Binder substitutions at the surface of a glutamyl-tRNA amidotransferase

The target is glutamyl-tRNA amidotransferase from an unclassified member of candidate division Zixibacteria.

Target sequence: MTLKDRISEDLKGAIKSGDKPRLSVVRLLKSEIINKEIQKGGELEEDEIFALLSSMIKKRKEALEQFRSADRQDLVDRETKELEILCGYQPAQLTEAELQQLIDETIGEIGADDISVLGKVMKTVMPKVRGRAEGALVRDMVAKCLKSA

Starting minibinder, the first baseline: SNVNLDETDDFIKAAIKSIYAKKGIPLSEDDEIELIDLAMSFAQNILNGIQAARYYWKELREKAGEKIAEELVDEIEKFFRERGVKVPESYRSQ

Backbone model:
Amino acid sequence: MTLKDRISEDLKGAIKSGDKPRLSVVRLLKSEIINKEIQKGGELEEDEIFALLSSMIKKRKEALEQFRSADRQDLVDRETKELEILCGYQPAQLTEAELQQLIDETIGEIGADDISVLGKVMKTVMPKVRGRAEGALVRDMVAKCLKSA
Amino acid sequence: SNVNLDETDDFIKAAIKSIYAKKGIPLSEDDEIELIDLAMSFAQNILNGIQAARYYWKELREKAGEKIAEELVDEIEKFFRERGVKVPESYRSQ
């Protein structure tokens, strides 16, 4: 079952059950995929869909933080549910140990030995990580590695 | 604009049932579910300004036929305009 097939099946199930948060966010995900495919002129690869998911999740985390700061518990509850649903479509996340190993390998390949090349390391590692770890966590871990070298 | 997607969903479900009932055309549960999905996807794209509105307009016409699709979309646009939503006019042109 492809990710697109899973999205379609989940939408049908949500309509039958009346799961309105799921309907709202998963329908938007489907529409964003279709819009990107129109712009590309072809089907998205699975890693492209994961990148889109990561962007959508980031935006909702930012919105959630704003709602908490404004004491809008109604919006916090809805956004939390929608965020959980989106996260369920992500690929299996890298553990900290797996991410550290990938970072160490990438640093070794580049021969990176100080913080001045943080951007070069990130440019090489993020394509390998896309969708399986947060970029901020990766950046923090790379920075720590480069500082201790 | 002051549009709640849950309220929009309730409106669309009622509109589909009303249109089919008035025309005397039977509508299976599976077909009803698919039409609700297509119409809500269309509505969400209109509200969010996402280019896929034209795609869902095509899918609605293929599923329900030209006349029912036009009537359904007319009801959705009316629902939006009554709530202060500006509805683009270009998605129907080919």

All structures here are computed, and every effect on binding is predicted from them rather than measured.

1. After swapping aspartate 6 to serine, methionine 40 to leucine, glutamine 44 to lysine and tyrosine 56 to proline, the binder is predicted to bind far more loosely. The original residues meet the target's Lys20, Arg27, Leu28 and Ser31, but the mutant cannot be placed reliably. Lysine may repel target Arg27, and proline may disrupt the binder's third helix.

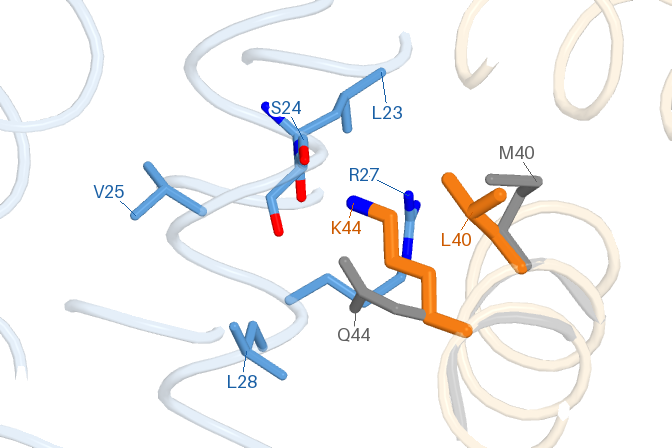
Glutamine 44 to lysine and methionine 40 to leucine, overlaid on the earlier pose near target Leu23, Arg27 and Leu28, with old side chains gray, new ones orange and target residues blue. Only one of the repeated predictions is pictured each time, with dashes for its possible hydrogen bonds; the text counts only contacts that most of the models share.

2. Changing aspartate 10 to leucine, aspartate 37 to valine, asparagine 45 to glutamine and tyrosine 56 to phenylalanine leaves predicted binding about the same. Binder positions 10 and 37 lose their salt bridges, but Val37 rests against target Leu11 and Ile15, and binder Gln44 gains a hydrogen bond to target Ser31. Gains may offset losses, and the baseline stays.

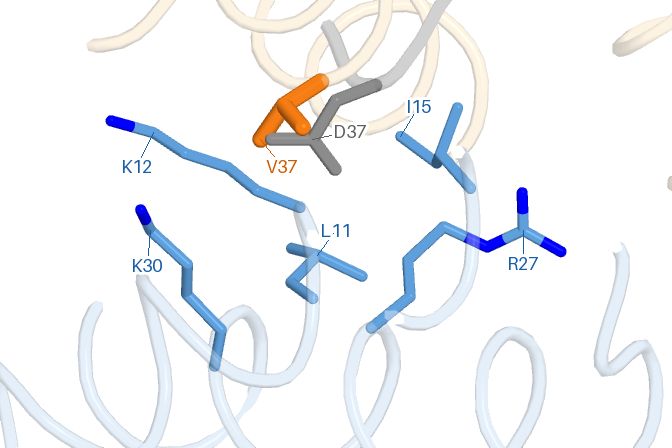
Aspartate 37 to valine, with target Leu11, Ile15, Arg27 and Lys30.

3. Swapping isoleucine 33 to glutamate, asparagine 45 to alanine, glutamine 51 to lysine and tyrosine 55 to glutamate makes predicted binding far worse. No dependable bound arrangement emerges. In the baseline, binder Ile33 and Tyr55 cover target Ile15 and Ile34 respectively, nonpolar surfaces that probably suit a carboxylate poorly.

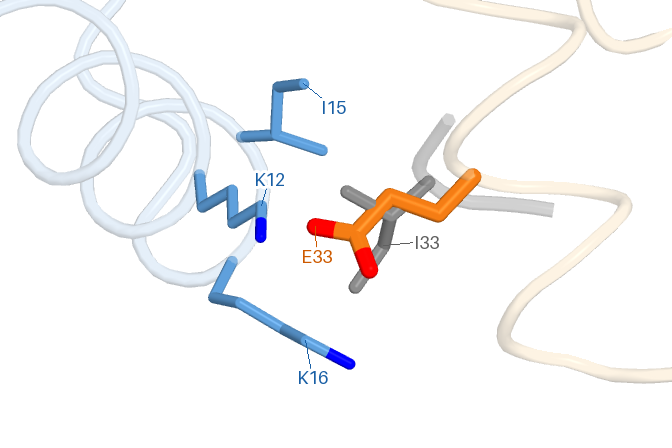
Isoleucine 33 to glutamate, beside target Lys12, Ile15 and Lys16.

4. If isoleucine 36 is changed to valine, methionine 40 to tyrosine and asparagine 45 to tyrosine, the binder is expected to bind far worse. Its Met40 normally lies against target Arg27, and its Asn45 hydrogen-bonds to target Ser31. Rigid rings may crowd this face of the binder's second helix, although the mutant's placement is too uncertain to tell.

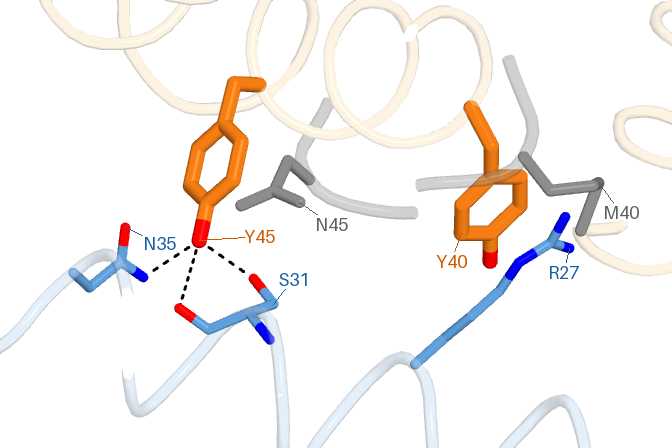
Asparagine 45 to tyrosine and methionine 40 to tyrosine, with target Arg27, Ser31 and Asn35.

5. After swapping isoleucine 36 to alanine, asparagine 48 to phenylalanine, glutamine 51 to methionine and tyrosine 56 to aspartate, the binder is predicted to bind much more weakly. Of the replaced residues, only Tyr56 makes a firm contact, a hydrogen bond to target Ser31. Aspartate may be too short to reach, but there is no trustworthy complex to inspect.

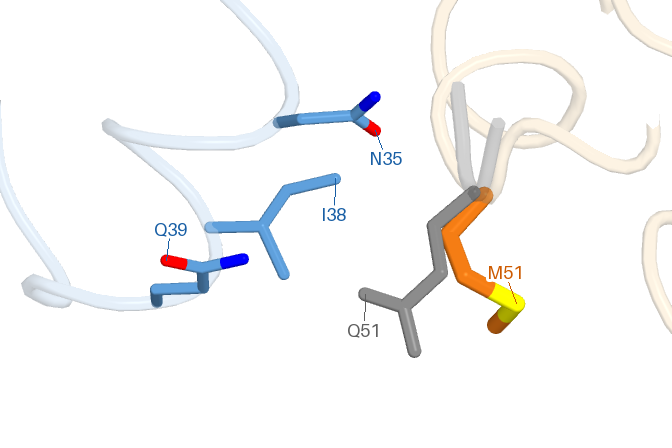
Glutamine 51 to methionine, near target Asn35, Ile38 and Gln39.

6. In this mutant, leucine 5 to phenylalanine, aspartate 37 to glutamate and tyrosine 56 to histidine leave modelled affinity about level. The binder's Glu37 keeps its charge yet gives up the salt bridges to target Arg27 and Lys30, lying against Leu11 and Ile15. New polar contacts, including binder Asp30 with target Lys16, may compensate. The swaps are not kept.

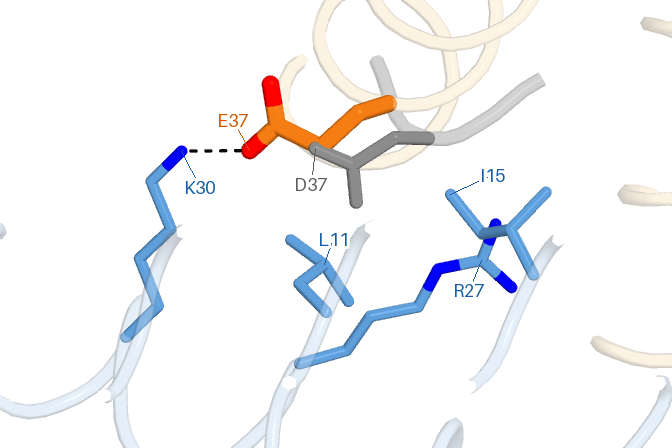
Aspartate 37 to glutamate, among target Leu11, Ile15, Arg27 and Lys30.

7. Swapping lysine 13 to isoleucine, isoleucine 50 to leucine and glutamine 51 to proline makes predicted binding far better, and this mutant becomes the baseline. The binder's loop residue 50 stays against target Asn35, and Pro51 now presses on that residue, which glutamine only grazed. Ile13 has no stable target partner. Elsewhere, binder Ile36 and Met40 reach target Ile15 and Leu23, and binder Asp9 shifts its salt bridge from target Lys20 to Arg27. Proline often suits the start of a helix and may steady the binder's third, but no swap can be credited alone.

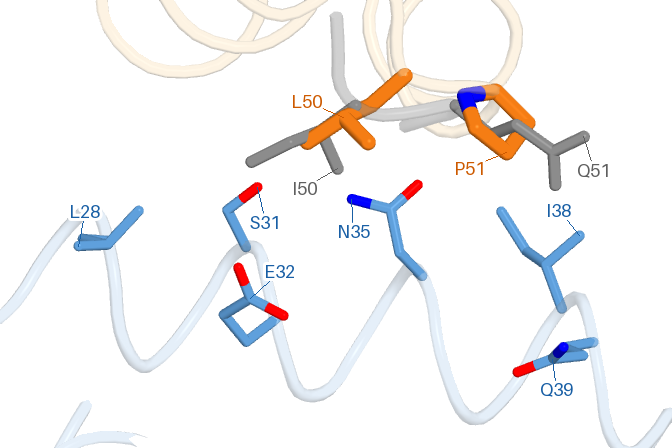
Isoleucine 50 to leucine and glutamine 51 to proline, with target Ser31, Asn35 and Ile38.

8. If isoleucine 33 is changed to aspartate, alanine 52 to glutamine, and tyrosines 55 and 56 to phenylalanine, the binder is expected to bind far worse. It finds no convincing position on the target. Aspartate probably cannot replace isoleucine against target Lys12, Ile15 and Lys16, and glutamine may disturb the backbone hydrogen bond linking binder residue 52 to target Asn35.

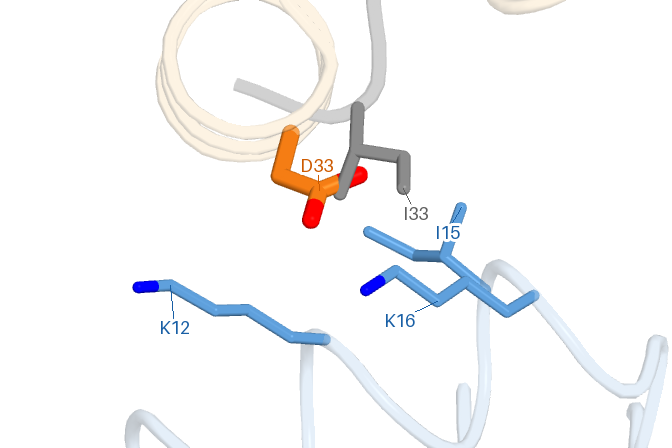
Isoleucine 33 to aspartate, beside target Lys12, Ile15 and Lys16.

9. After swapping aspartate 6 to serine, isoleucine 33 to leucine, leucine 50 to asparagine and proline 51 to glycine, the binder is predicted to bind more loosely. Its Leu33 keeps isoleucine's partners, but its Ser6 hydrogen-bonds to target Lys20 without aspartate's salt bridge to Arg78. Binder Asn50 and Gly51 largely release target Asn35, and binder Gln44 and Asn45 also lose contacts, suggesting that a more flexible loop unsettles its neighbours.

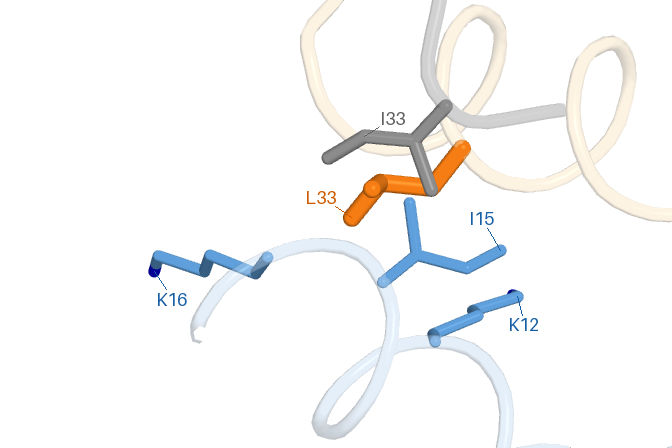
Isoleucine 33 to leucine, with target Lys12, Ile15 and Lys16.

10. Here, aspartate 6 to glutamine, isoleucine 36 to tryptophan, glutamine 44 to tryptophan and asparagine 45 to threonine render the binder far less sticky in the prediction. Its bound position is unresolved. The tryptophans may be too large beside target Ile15, Arg27 and Leu28, and threonine may miss asparagine's hydrogen bonds to target Ser31 and Asn35.

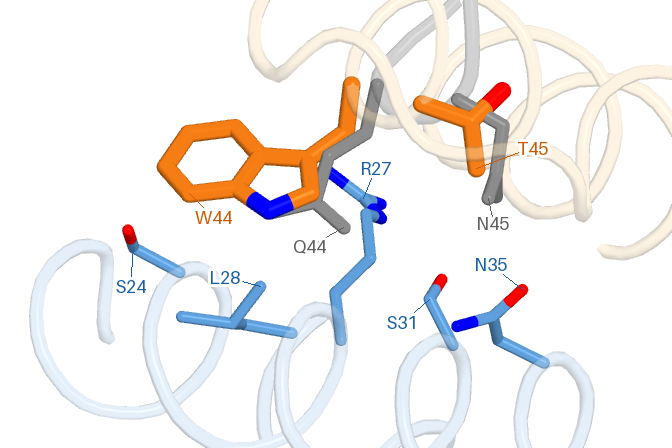
Glutamine 44 to tryptophan and asparagine 45 to threonine, near target Arg27, Leu28, Ser31 and Asn35.

11. Swapping asparagine 4 to aspartate, serine 41 to threonine and serine 93 to arginine makes no clear difference to predicted binding. With its extra methyl group, binder Thr41 leans on target Arg27, which serine only brushed. The other two positions lie in loops without lasting target contact, and the baseline is unchanged.

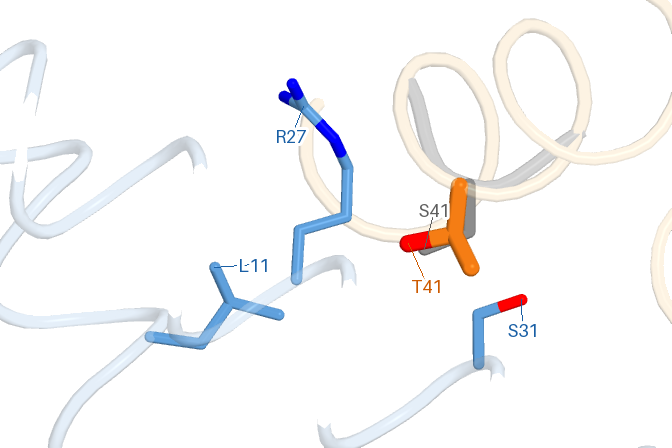
Serine 41 to threonine, with target Leu11, Arg27 and Ser31.

12. If glutamine 44 is changed to histidine, leucine 50 to isoleucine, alanine 52 to glycine and tyrosine 56 to leucine, the binder is expected to bind far worse. Its His44 holds target Arg27 but loses Leu28. Binder residues 45 and 52 no longer hydrogen-bond to target Asn35, and binder Tyr55 leaves target Ile34, perhaps because glycine loosens the third helix.

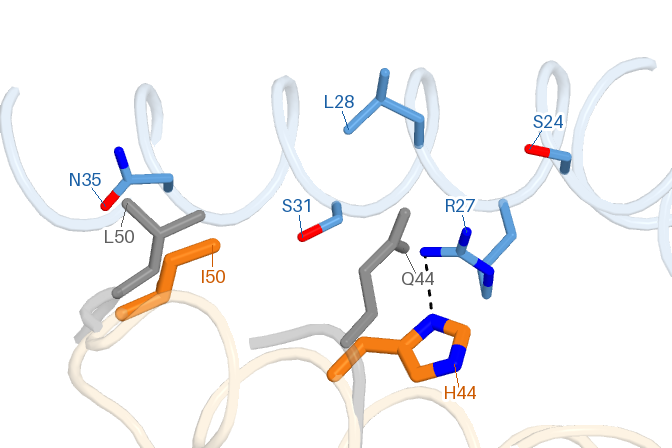
Glutamine 44 to histidine and leucine 50 to isoleucine, near target Arg27, Leu28 and Asn35.

13. After swapping methionine 40 to histidine, leucine 50 to asparagine, proline 51 to aspartate and tyrosine 55 to threonine, the binder has a far lower computed affinity. No reliable complex is obtained. The old side chains cover target Leu23, Arg27, Ile34 and Asn35, and their more polar replacements probably cost more to bury.

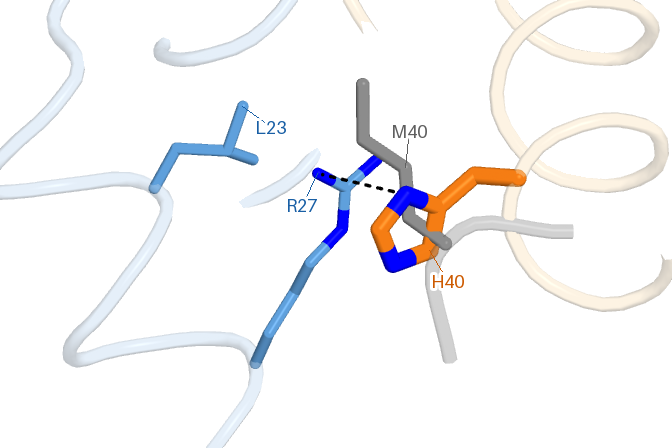
Methionine 40 to histidine, beside target Leu23 and Arg27.

14. In this mutant, serine 41 to threonine, isoleucine 46 to leucine, asparagine 48 to tyrosine and arginine 54 to lysine raise the modelled affinity, and all four enter the baseline. Binder Thr41 settles against target Arg27, and binder Tyr56 against target Lys30. The same threonine brought no net gain in mutant 11, so the other swaps may contribute through the binder's fold, though none steadily touches the target.

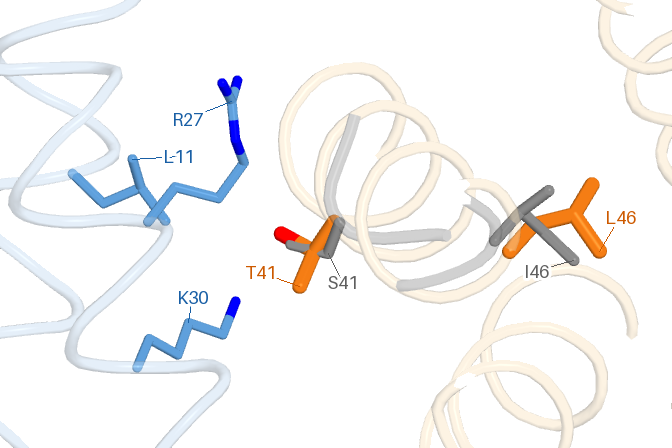
Serine 41 to threonine and isoleucine 46 to leucine, with target Leu11, Arg27 and Lys30.

15. Swapping aspartate 10, aspartate 37 and threonine 41 to tyrosine, and proline 51 to isoleucine, makes predicted binding far worse. The mutant has no credible placement. It lacks the carboxylates that paired with target Lys20 and Lys30 and the proline that met target Ile38, while the added rings may crowd target Arg27.

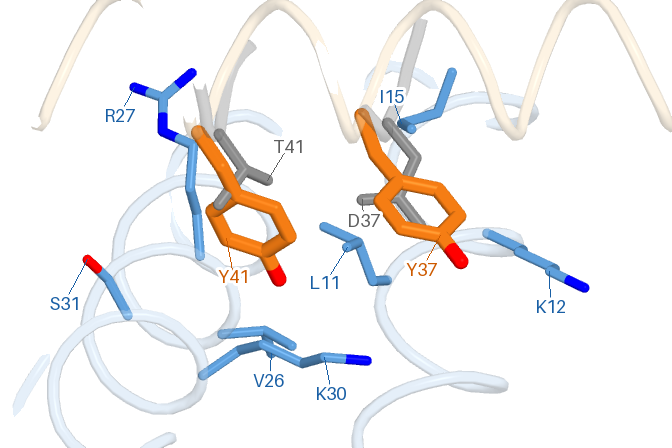
Threonine 41 to tyrosine and aspartate 37 to tyrosine, among target Leu11, Ile15, Arg27 and Lys30.

16. If aspartate 6 is changed to serine, methionine 40 to leucine, leucine 50 to serine and tyrosine 56 to aspartate, the binder is expected to bind far worse. Its Leu40 still covers target Leu23 and also reaches Arg27. The cost more plausibly lies with the other swaps, which lose the salt bridge to target Arg78, most of the loop's contact with target Asn35 and the packing against target Lys30.

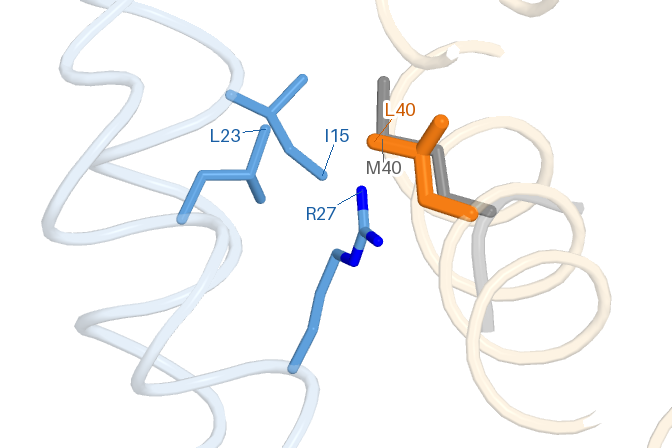
Methionine 40 to leucine, with target Ile15, Leu23 and Arg27.

17. After swapping asparagine 4 to aspartate, isoleucine 68 to leucine and glutamate 70 to leucine, the binder is predicted to bind about as before. These positions, in its opening loop and fourth helix, make no persistent target contact in either form, and the swaps are not kept.

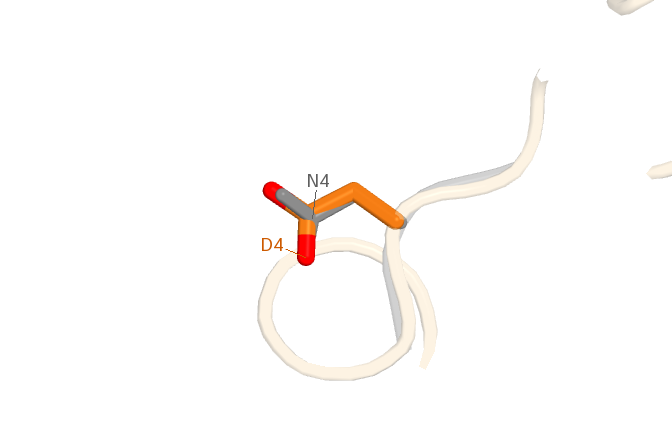
Asparagine 4 to aspartate, with no target residue near enough to draw.

The best design overall is mutant 14, which also carries the swaps of mutant 7. It is predicted to bind far better than the starting design, through a confidently modelled interface.

Final sequence: SNVNLDETDDFIIAAIKSIYAKKGIPLSEDDEIELIDLAMTFAQNLLYGLPAAKYYWKELREKAGEKIAEELVDEIEKFFRERGVKVPESYRSQ

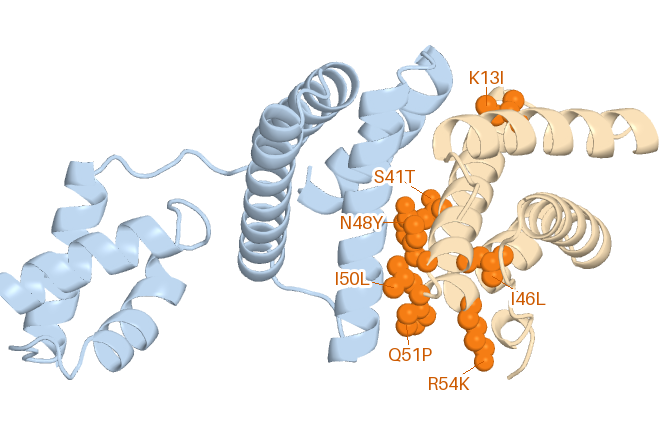
The final complex, with the target pale blue, the binder pale orange and side chains that differ from the start as orange spheres.

The predictions favor acidic side chains at binder positions 6, 9 and 10, facing target Lys20, Arg27 and Arg78. Binder Asp37 pairs with target Lys30, although valine and glutamate are tolerated there in combination with other swaps, as is leucine at position 10. Along the second helix, they favor nonpolar, nonaromatic residues at 33, 36 and 40 around target Ile15 and Leu23, a small residue at 41, and amides at 44 and 45 that hydrogen-bond to target Arg27, Ser31 and Asn35. Further along, binder Leu50, Pro51 and Ala52 fit against target Asn35 and Ile38, and a ring at 56 lies near target Lys30.

They disfavor charge at binder position 33, bulky rings at 36, 37, 40, 41, 44 or 45, small polar residues at 50, glycine at 51 or 52, and proline or aspartate at 56. Each of these preferences is inferred from mutants carrying several swaps at once.